# Reading the interface between a minibinder and an AraC effector-binding domain

The target was an AraC effector-binding domain-containing protein from Paenibacillus: MTITTEIVNFHKLNVLGIPCKGLTNMSDKVGNAVKELMEYTKDIKTWNGKPWFGVFQPCPEEVENEELMYFVCIETEGAIEQGNYPKELQQITIPEQRYLVIHKGKDDSIKDVYGGLHNFLKERNVSQNSASHCYILEFAVDESWESVQVYVPIT

The starting design was an 88-residue minibinder: MSEEEEPLTEEETKEVWRILLRIARNMNRPPTEEEKEELYKAFAILSKIGFDQESLRKIIEDYFDDPKSMKLILMFLLALLVRKLRNQ

Predicted starting complex, target first:
Amino acid sequence: MTITTEIVNFHKLNVLGIPCKGLTNMSDKVGNAVKELMEYTKDIKTWNGKPWFGVFQPCPEEVENEELMYFVCIETEGAIEQGNYPKELQQITIPEQRYLVIHKGKDDSIKDVYGGLHNFLKERNVSQNSASHCYILEFAVDESWESVQVYVPIT
Amino acid sequence: MSEEEEPLTEEETKEVWRILLRIARNMNRPPTEEEKEELYKAFAILSKIGFDQESLRKIIEDYFDDPKSMKLILMFLLALLVRKLRNQ
């Protein structure tokens, strides 16, 4: 077994990102969004210099069947006033909250990944955080994205 | 020996997405028998891209009477689907 999990209380995130919508050509959409985001960050003085990460929120009450929101994001060192970043970007504030962190290594199967969540739930009485902006976060361990950390908001 | 994953078609992707999202939207109560059948259909489609449908069935059945945990699992499966789509 190579999947590990942990519980963390993660700090408030000020996030600036490019939304990738729809279910088709997602690989291309994300690749293009990364290129565009990196171009824009050259002019964003509050960028904290850390690599981009993914933010996923399927908003069941707000999402049509074919619309998907995956954001290619950077973290900033504070909220930025509207007009102080390119209009193509969207700002999201994610509250300080608890997460189950699932560490996927490059050799772990997708079964191992959702198995980790299942095992955690069996051991604890935990549910998804029901507060607004309950986002699942995805951080690469390195630039290959073969190893990732998935942050699942919990109560 | 068919050990390589094949991409989902656009239609298959939309169908899994619609099923999981619709059911997750309604998880303020246990799933109906029709919803359970739809979940199993979605799991069969997901098996084409590396999900294990027997494992998914066993997992989800533990939570039919726990809608909050079931919703979390469904939202997590949606996120994993997105990850698969971005890596294709």

The binder's fourth helix lay across target strands bearing Phe56, Ile136 and Val150. Its third helix and the preceding loop met the target helix carrying Tyr114 and His118, while its first helix reached target loops around Leu23 and Val63.

All structures and binding outcomes here were predicted by computer, not measured. Each candidate was made by changing the parent, meaning the best binder so far, and was compared with it.

## The first helix

The first candidate changed alanine 24 to leucine and was probably a far weaker binder than the parent. Ala24 had made no steady target contact, and the variant could not be placed confidently. Leucine may have been too bulky, but the contacts did not explain the result.

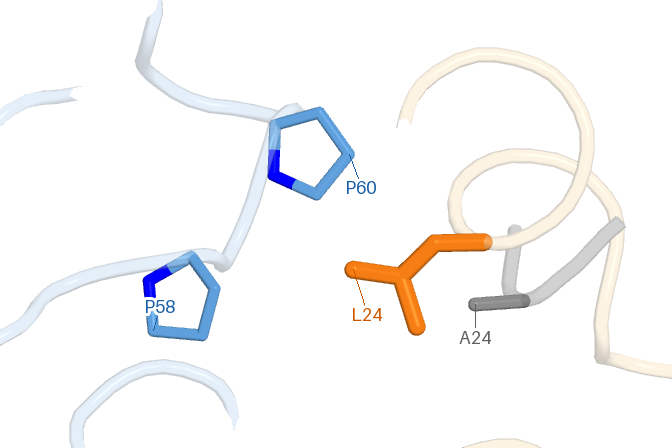
Alanine 24 to leucine near target Pro58 and Pro60, with the old side chain gray, the new one orange and target residues blue. Only one of the repeated predictions is pictured each time, with dashes for its possible hydrogen bonds; some don't hold up in repeat predictions, and the text doesn't count them.

## The loop and third helix

With phenylalanine 51 to threonine and isoleucine 59 to phenylalanine, predicted binding was far worse. Phe51 had rested against the target's Ile110 and Tyr114, and Ile59 against its Tyr114 and His118. No reliable complex emerged. Lost hydrophobic surface at 51 or crowding at 59 could have been responsible.

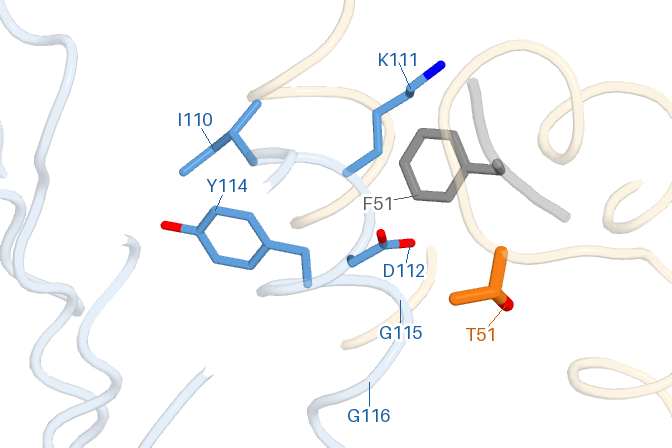
Phenylalanine 51 to threonine, near target Ile110, Lys111 and Tyr114.

Tyrosine 63 to phenylalanine was assessed next, and its computed binding was judged far worse. Tyr63 had hydrogen-bonded to the target's His118 and touched both that residue and Leu121. Phenylalanine, lacking the hydroxyl, kept only the packing against His118, and the binder's Asp52 also lost contacts. The hydroxyl apparently helped seat this side of the binder.

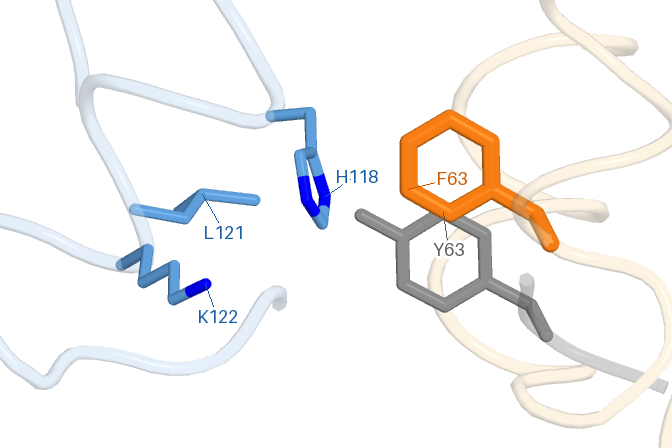
Tyrosine 63 to phenylalanine, beside target His118, Leu121 and Lys122.

Versus the parent, the serine 55 to asparagine variant was probably much the weaker binder. Ser55 had sat against the target's Tyr114, whereas the variant had no dependable placement. This spot may have had room only for a small side chain.

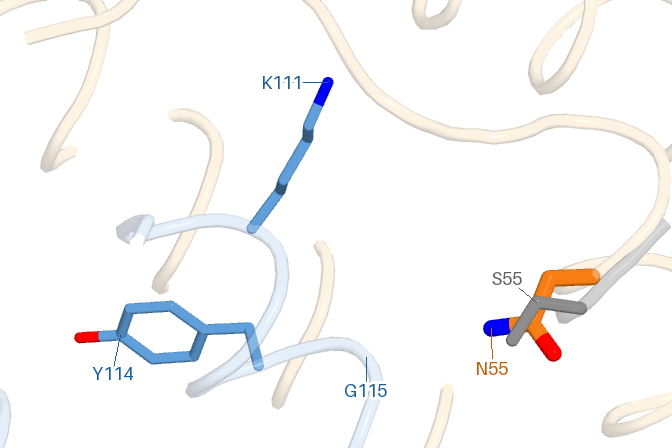
Serine 55 to asparagine, near target Lys111, Tyr114 and Gly115.

## The fourth helix and its surroundings

Under alanine 79 to tyrosine, predicted binding was better, and this candidate became the parent. Ala79 had touched the target's Phe56 and Ile136. Tyrosine kept both, extended to Val150 and Glu138, and hydrogen-bonded to the latter. Its ring seemed to fill spare hydrophobic space while delivering a hydroxyl to a polar partner. Elsewhere, the binder's Ser55 gained a hydrogen bond to target Tyr114, and its Lys71 a salt bridge to target Glu61.

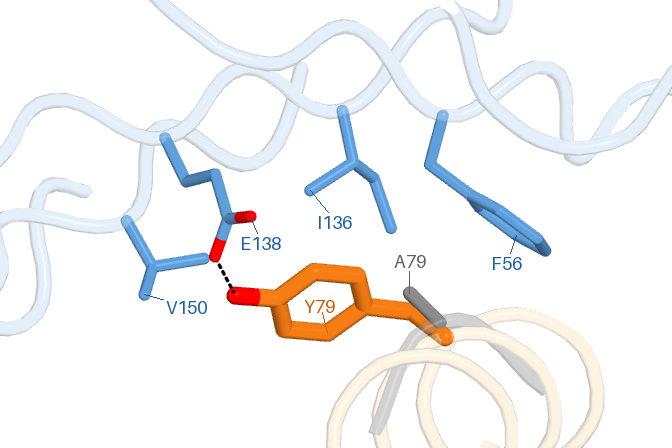
Alanine 79 to tyrosine, among target Phe56, Ile136, Glu138 and Val150.

Lysine 68 to glutamate was judged about equivalent in modelled binding, so the parent stayed. Lys68 had no steady contact in this parent, while glutamate hydrogen-bonded to the target's Ser130. A bond at the rim may have gained little over bonding to water.

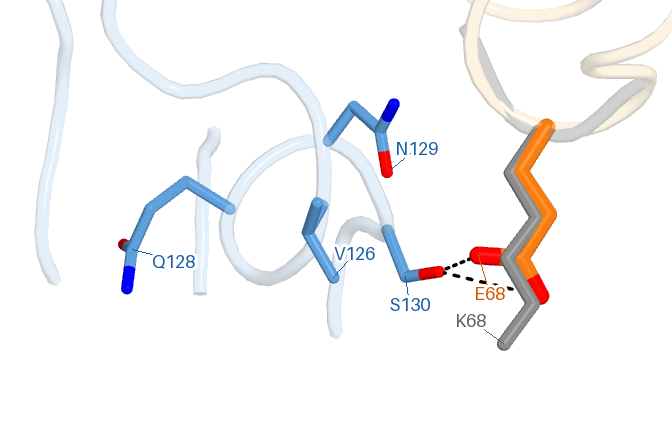
Lysine 68 to glutamate, near target Gln128, Asn129 and Ser130.

The candidate combining aspartate 62 to asparagine with arginine 83 to methionine was probably the stronger binder, and became the parent. Asp62 had only grazed the target's His118, whereas asparagine settled against it. Arg83 had formed a salt bridge with the target's Glu138 but lay close to its positively charged Lys104. Methionine gave up the bridge and kept the packing against Lys104. Relief of charge repulsion was plausible, though neither change was tested alone.

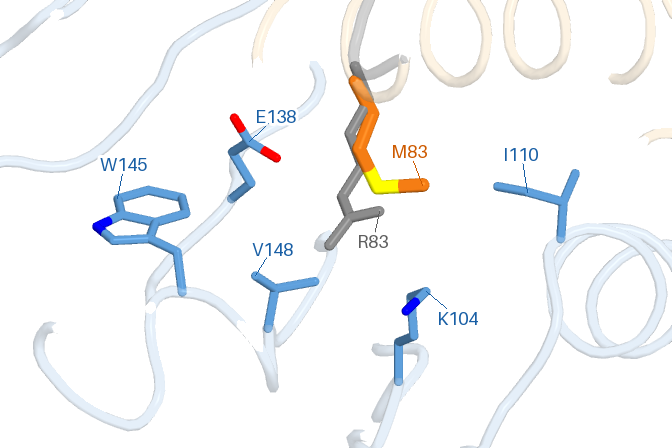
Arginine 83 to methionine, near target Lys104, Glu138 and Trp145.

## Along the target's Tyr114 helix

With isoleucine 59 to histidine, predicted binding was worse. Histidine preserved isoleucine's contacts with the target's Tyr114 and His118 and added a hydrogen bond to Tyr114. However, the backbone of the binder's Asp52 lost its own bond to that tyrosine. A nonpolar side chain seemed better suited to lying against these rings.

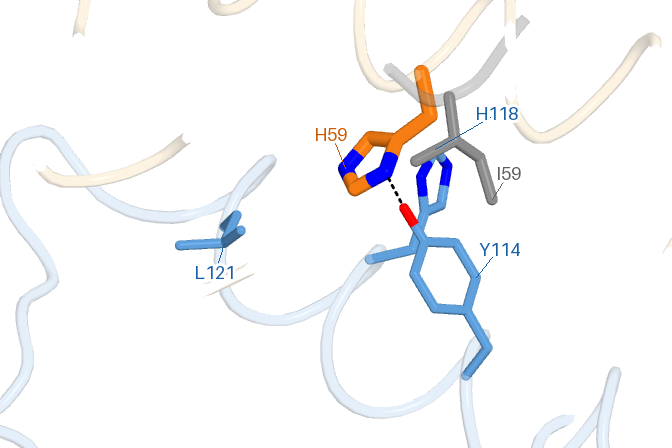
Isoleucine 59 to histidine, beside target Tyr114, His118 and Leu121.

Aspartate 52 to threonine was judged far worse in computed binding. Asp52 had made a salt bridge with the target's Lys111 and a backbone hydrogen bond to its Tyr114. The variant's position on the target was uncertain. Threonine could not supply the negative charge, which probably helped anchor the loop.

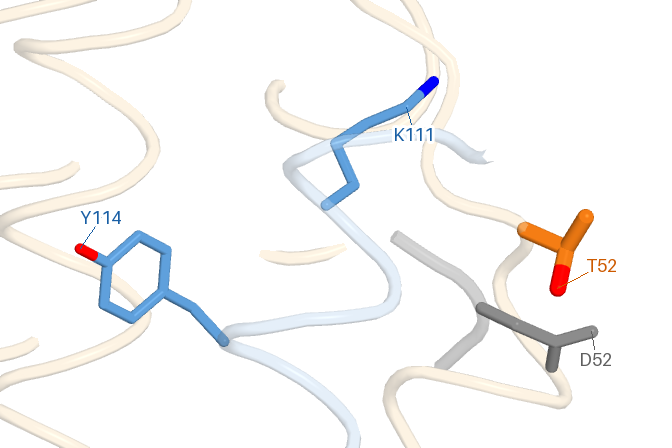
Aspartate 52 to threonine, near target Lys111 and Tyr114.

Versus the parent, the variant with tyrosine 63 to lysine and leucine 78 to lysine probably bound far more weakly. Tyr63 had engaged the target's His118 and Leu121, and Leu78 its Phe56. No convincing arrangement remained. Both changes put charge against largely nonpolar surfaces, so either could have been costly.

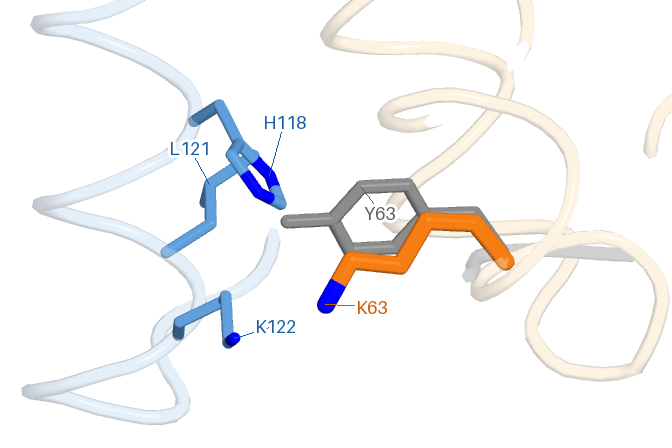
Tyrosine 63 to lysine near target His118, Leu121 and Lys122, with the variant overlaid on the parent's pose.

## The target's Pro60 loop and strands

Under arginine 18 to serine and leucine 21 to isoleucine, predicted binding was essentially unaffected, and the parent was retained. Serine replaced arginine's salt bridge to the target's Glu66 with a hydrogen bond. Ile21 still touched the target's Pro60 but lost leucine's contacts with Val63 and Glu66. This edge seemed tolerant of modest changes.

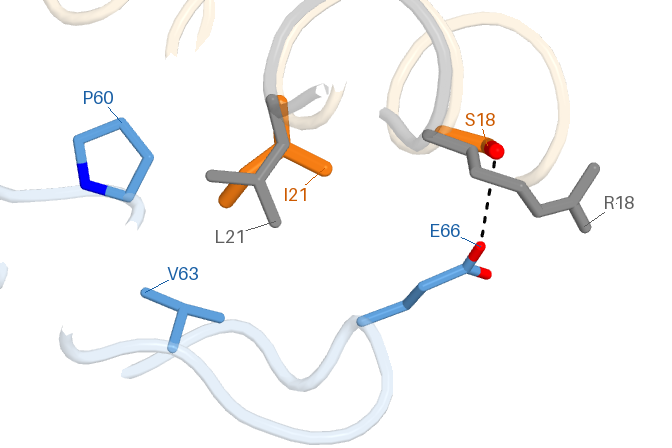
Leucine 21 to isoleucine and arginine 18 to serine, near target Pro60, Val63 and Glu66.

Phenylalanine 76 to methionine, together with valine 82 to methionine, was judged worse in modelled binding. Phe76 had nestled among the target's Ile102, Val113, Tyr114, Leu117 and Val152, of which methionine reached only Val113 and Leu117. Met82 retained valine's contacts with the target's Phe56, Leu68 and Tyr70. An underfilled pocket at 76 was the likelier cause, although the changes were not separated.

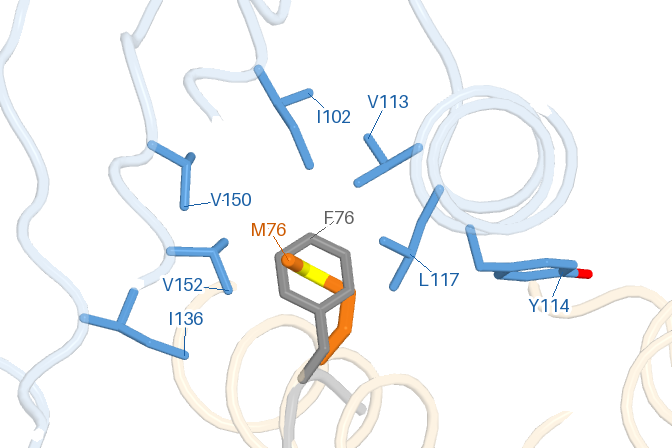
Phenylalanine 76 to methionine, among target Ile102, Val113, Tyr114, Leu117 and Val152.

The candidate with leucine 78 to phenylalanine and tyrosine 79 to leucine was probably far weaker than the parent. Both original residues had touched the target's Phe56, and Tyr79 had also reached its Ile136, Val150 and Glu138. The complex could not be modelled confidently. Leucine could not hydrogen-bond to Glu138 as tyrosine had, and a ring at 78 may have crowded the surface.

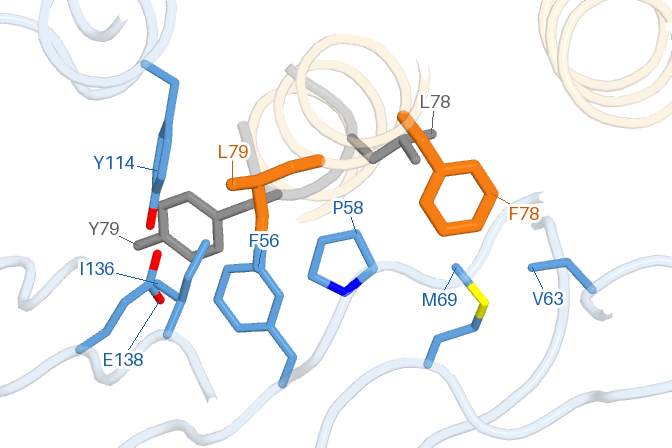
Tyrosine 79 to leucine and leucine 78 to phenylalanine, near target Phe56, Pro58, Ile136 and Glu138.

With arginine 86 to glutamine, predicted binding was far worse. Arg86 had formed a salt bridge with the target's Glu138, lain against its Val30 and Trp145, and bonded through the backbone to its Ser27. The shorter, neutral glutamine held no steady contact. The binder shifted, and its distant Phe51 lost target Ile110 and Tyr114, suggesting that arginine helped fix the whole orientation.

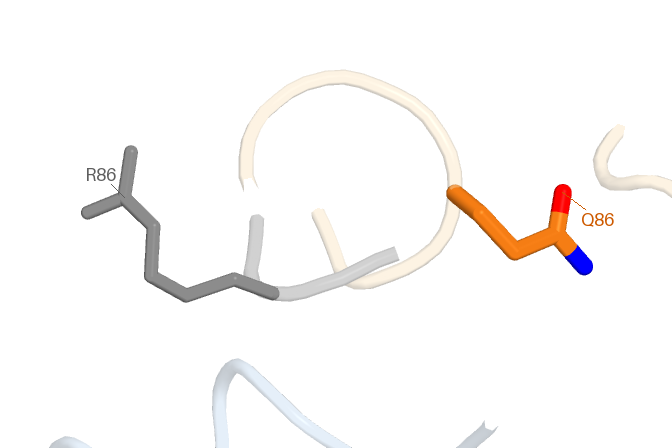
Arginine 86 to glutamine, with the parent overlaid on the new pose and no target residue close enough to draw.

## Where the third and fourth helices meet the target

Tyrosine 63 to phenylalanine, this time with leucine 80 to tyrosine, was judged far worse in computed binding. Phe63 touched the target's His118, Leu121 and Lys122 but lacked tyrosine's hydrogen bonds to His118. Tyr80 kept leucine's contact with the target's Ile110 and lost the one with Tyr114. The outcome echoed the earlier removal of the hydroxyl, leaving the effect at 80 unclear.

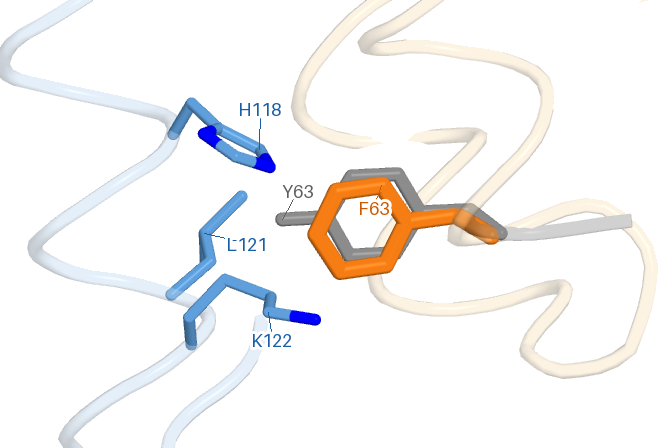
Tyrosine 63 to phenylalanine, beside target His118, Leu121 and Lys122.

Versus the parent, the variant with leucine 56 to isoleucine and methionine 75 to lysine was probably a much weaker binder. Leu56 had leaned on the target's Tyr114, and Met75 on its Pro58, Pro60 and Cys134. No trustworthy placement was found. Charge in that nonpolar patch, or altered branching at 56, could have disrupted the fit.

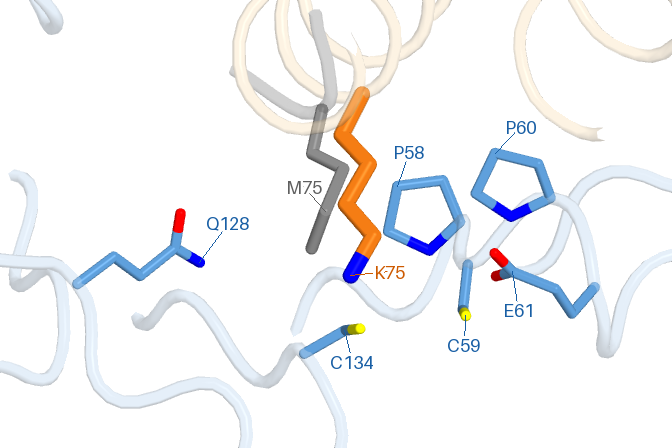
Methionine 75 to lysine, near target Pro58, Pro60, Glu61 and Cys134.

## What the target wants from a binder

The best design carried alanine 79 to tyrosine, aspartate 62 to asparagine and arginine 83 to methionine. It had a confidently modelled interface and was predicted to bind far better than the starting design.

Its sequence was: MSEEEEPLTEEETKEVWRILLRIARNMNRPPTEEEKEELYKAFAILSKIGFDQESLRKIIENYFDDPKSMKLILMFLLYLLVMKLRNQ

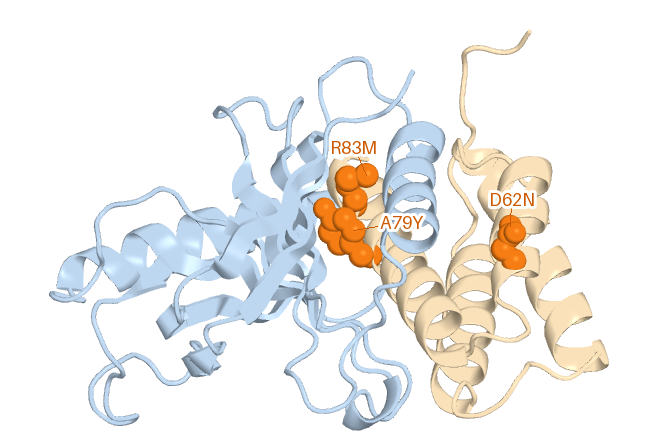
The final complex, with the target pale blue, the binder pale orange and side chains that differ from the start as orange spheres.

On the binder's fourth helix, the predictions favored tyrosine at 79, spanning the target's hydrophobic strands to reach Glu138, and arginine at 86, pairing with that same glutamate. Less directly, paired changes supported phenylalanine in the pocket at 76, nonpolar residues at 75 and 78, and neutral residues at 62 and at 83, the latter beside target Lys104.

Against the target's Tyr114 helix, they favored aspartate at 52 for target Lys111, a small serine at 55, nonpolar isoleucine at 59, and tyrosine at 63 with its hydroxyl bonded to target His118. Binder positions 18, 21 and 68 appeared more forgiving.

The predictions argued against enlarging the binder's Ala24 or Ser55, removing its anchoring charges or the Tyr63 hydroxyl, and placing lysine against nonpolar patches. An added hydrogen bond was not enough in itself, and the one that accompanied better predicted binding came with more extensive hydrophobic packing.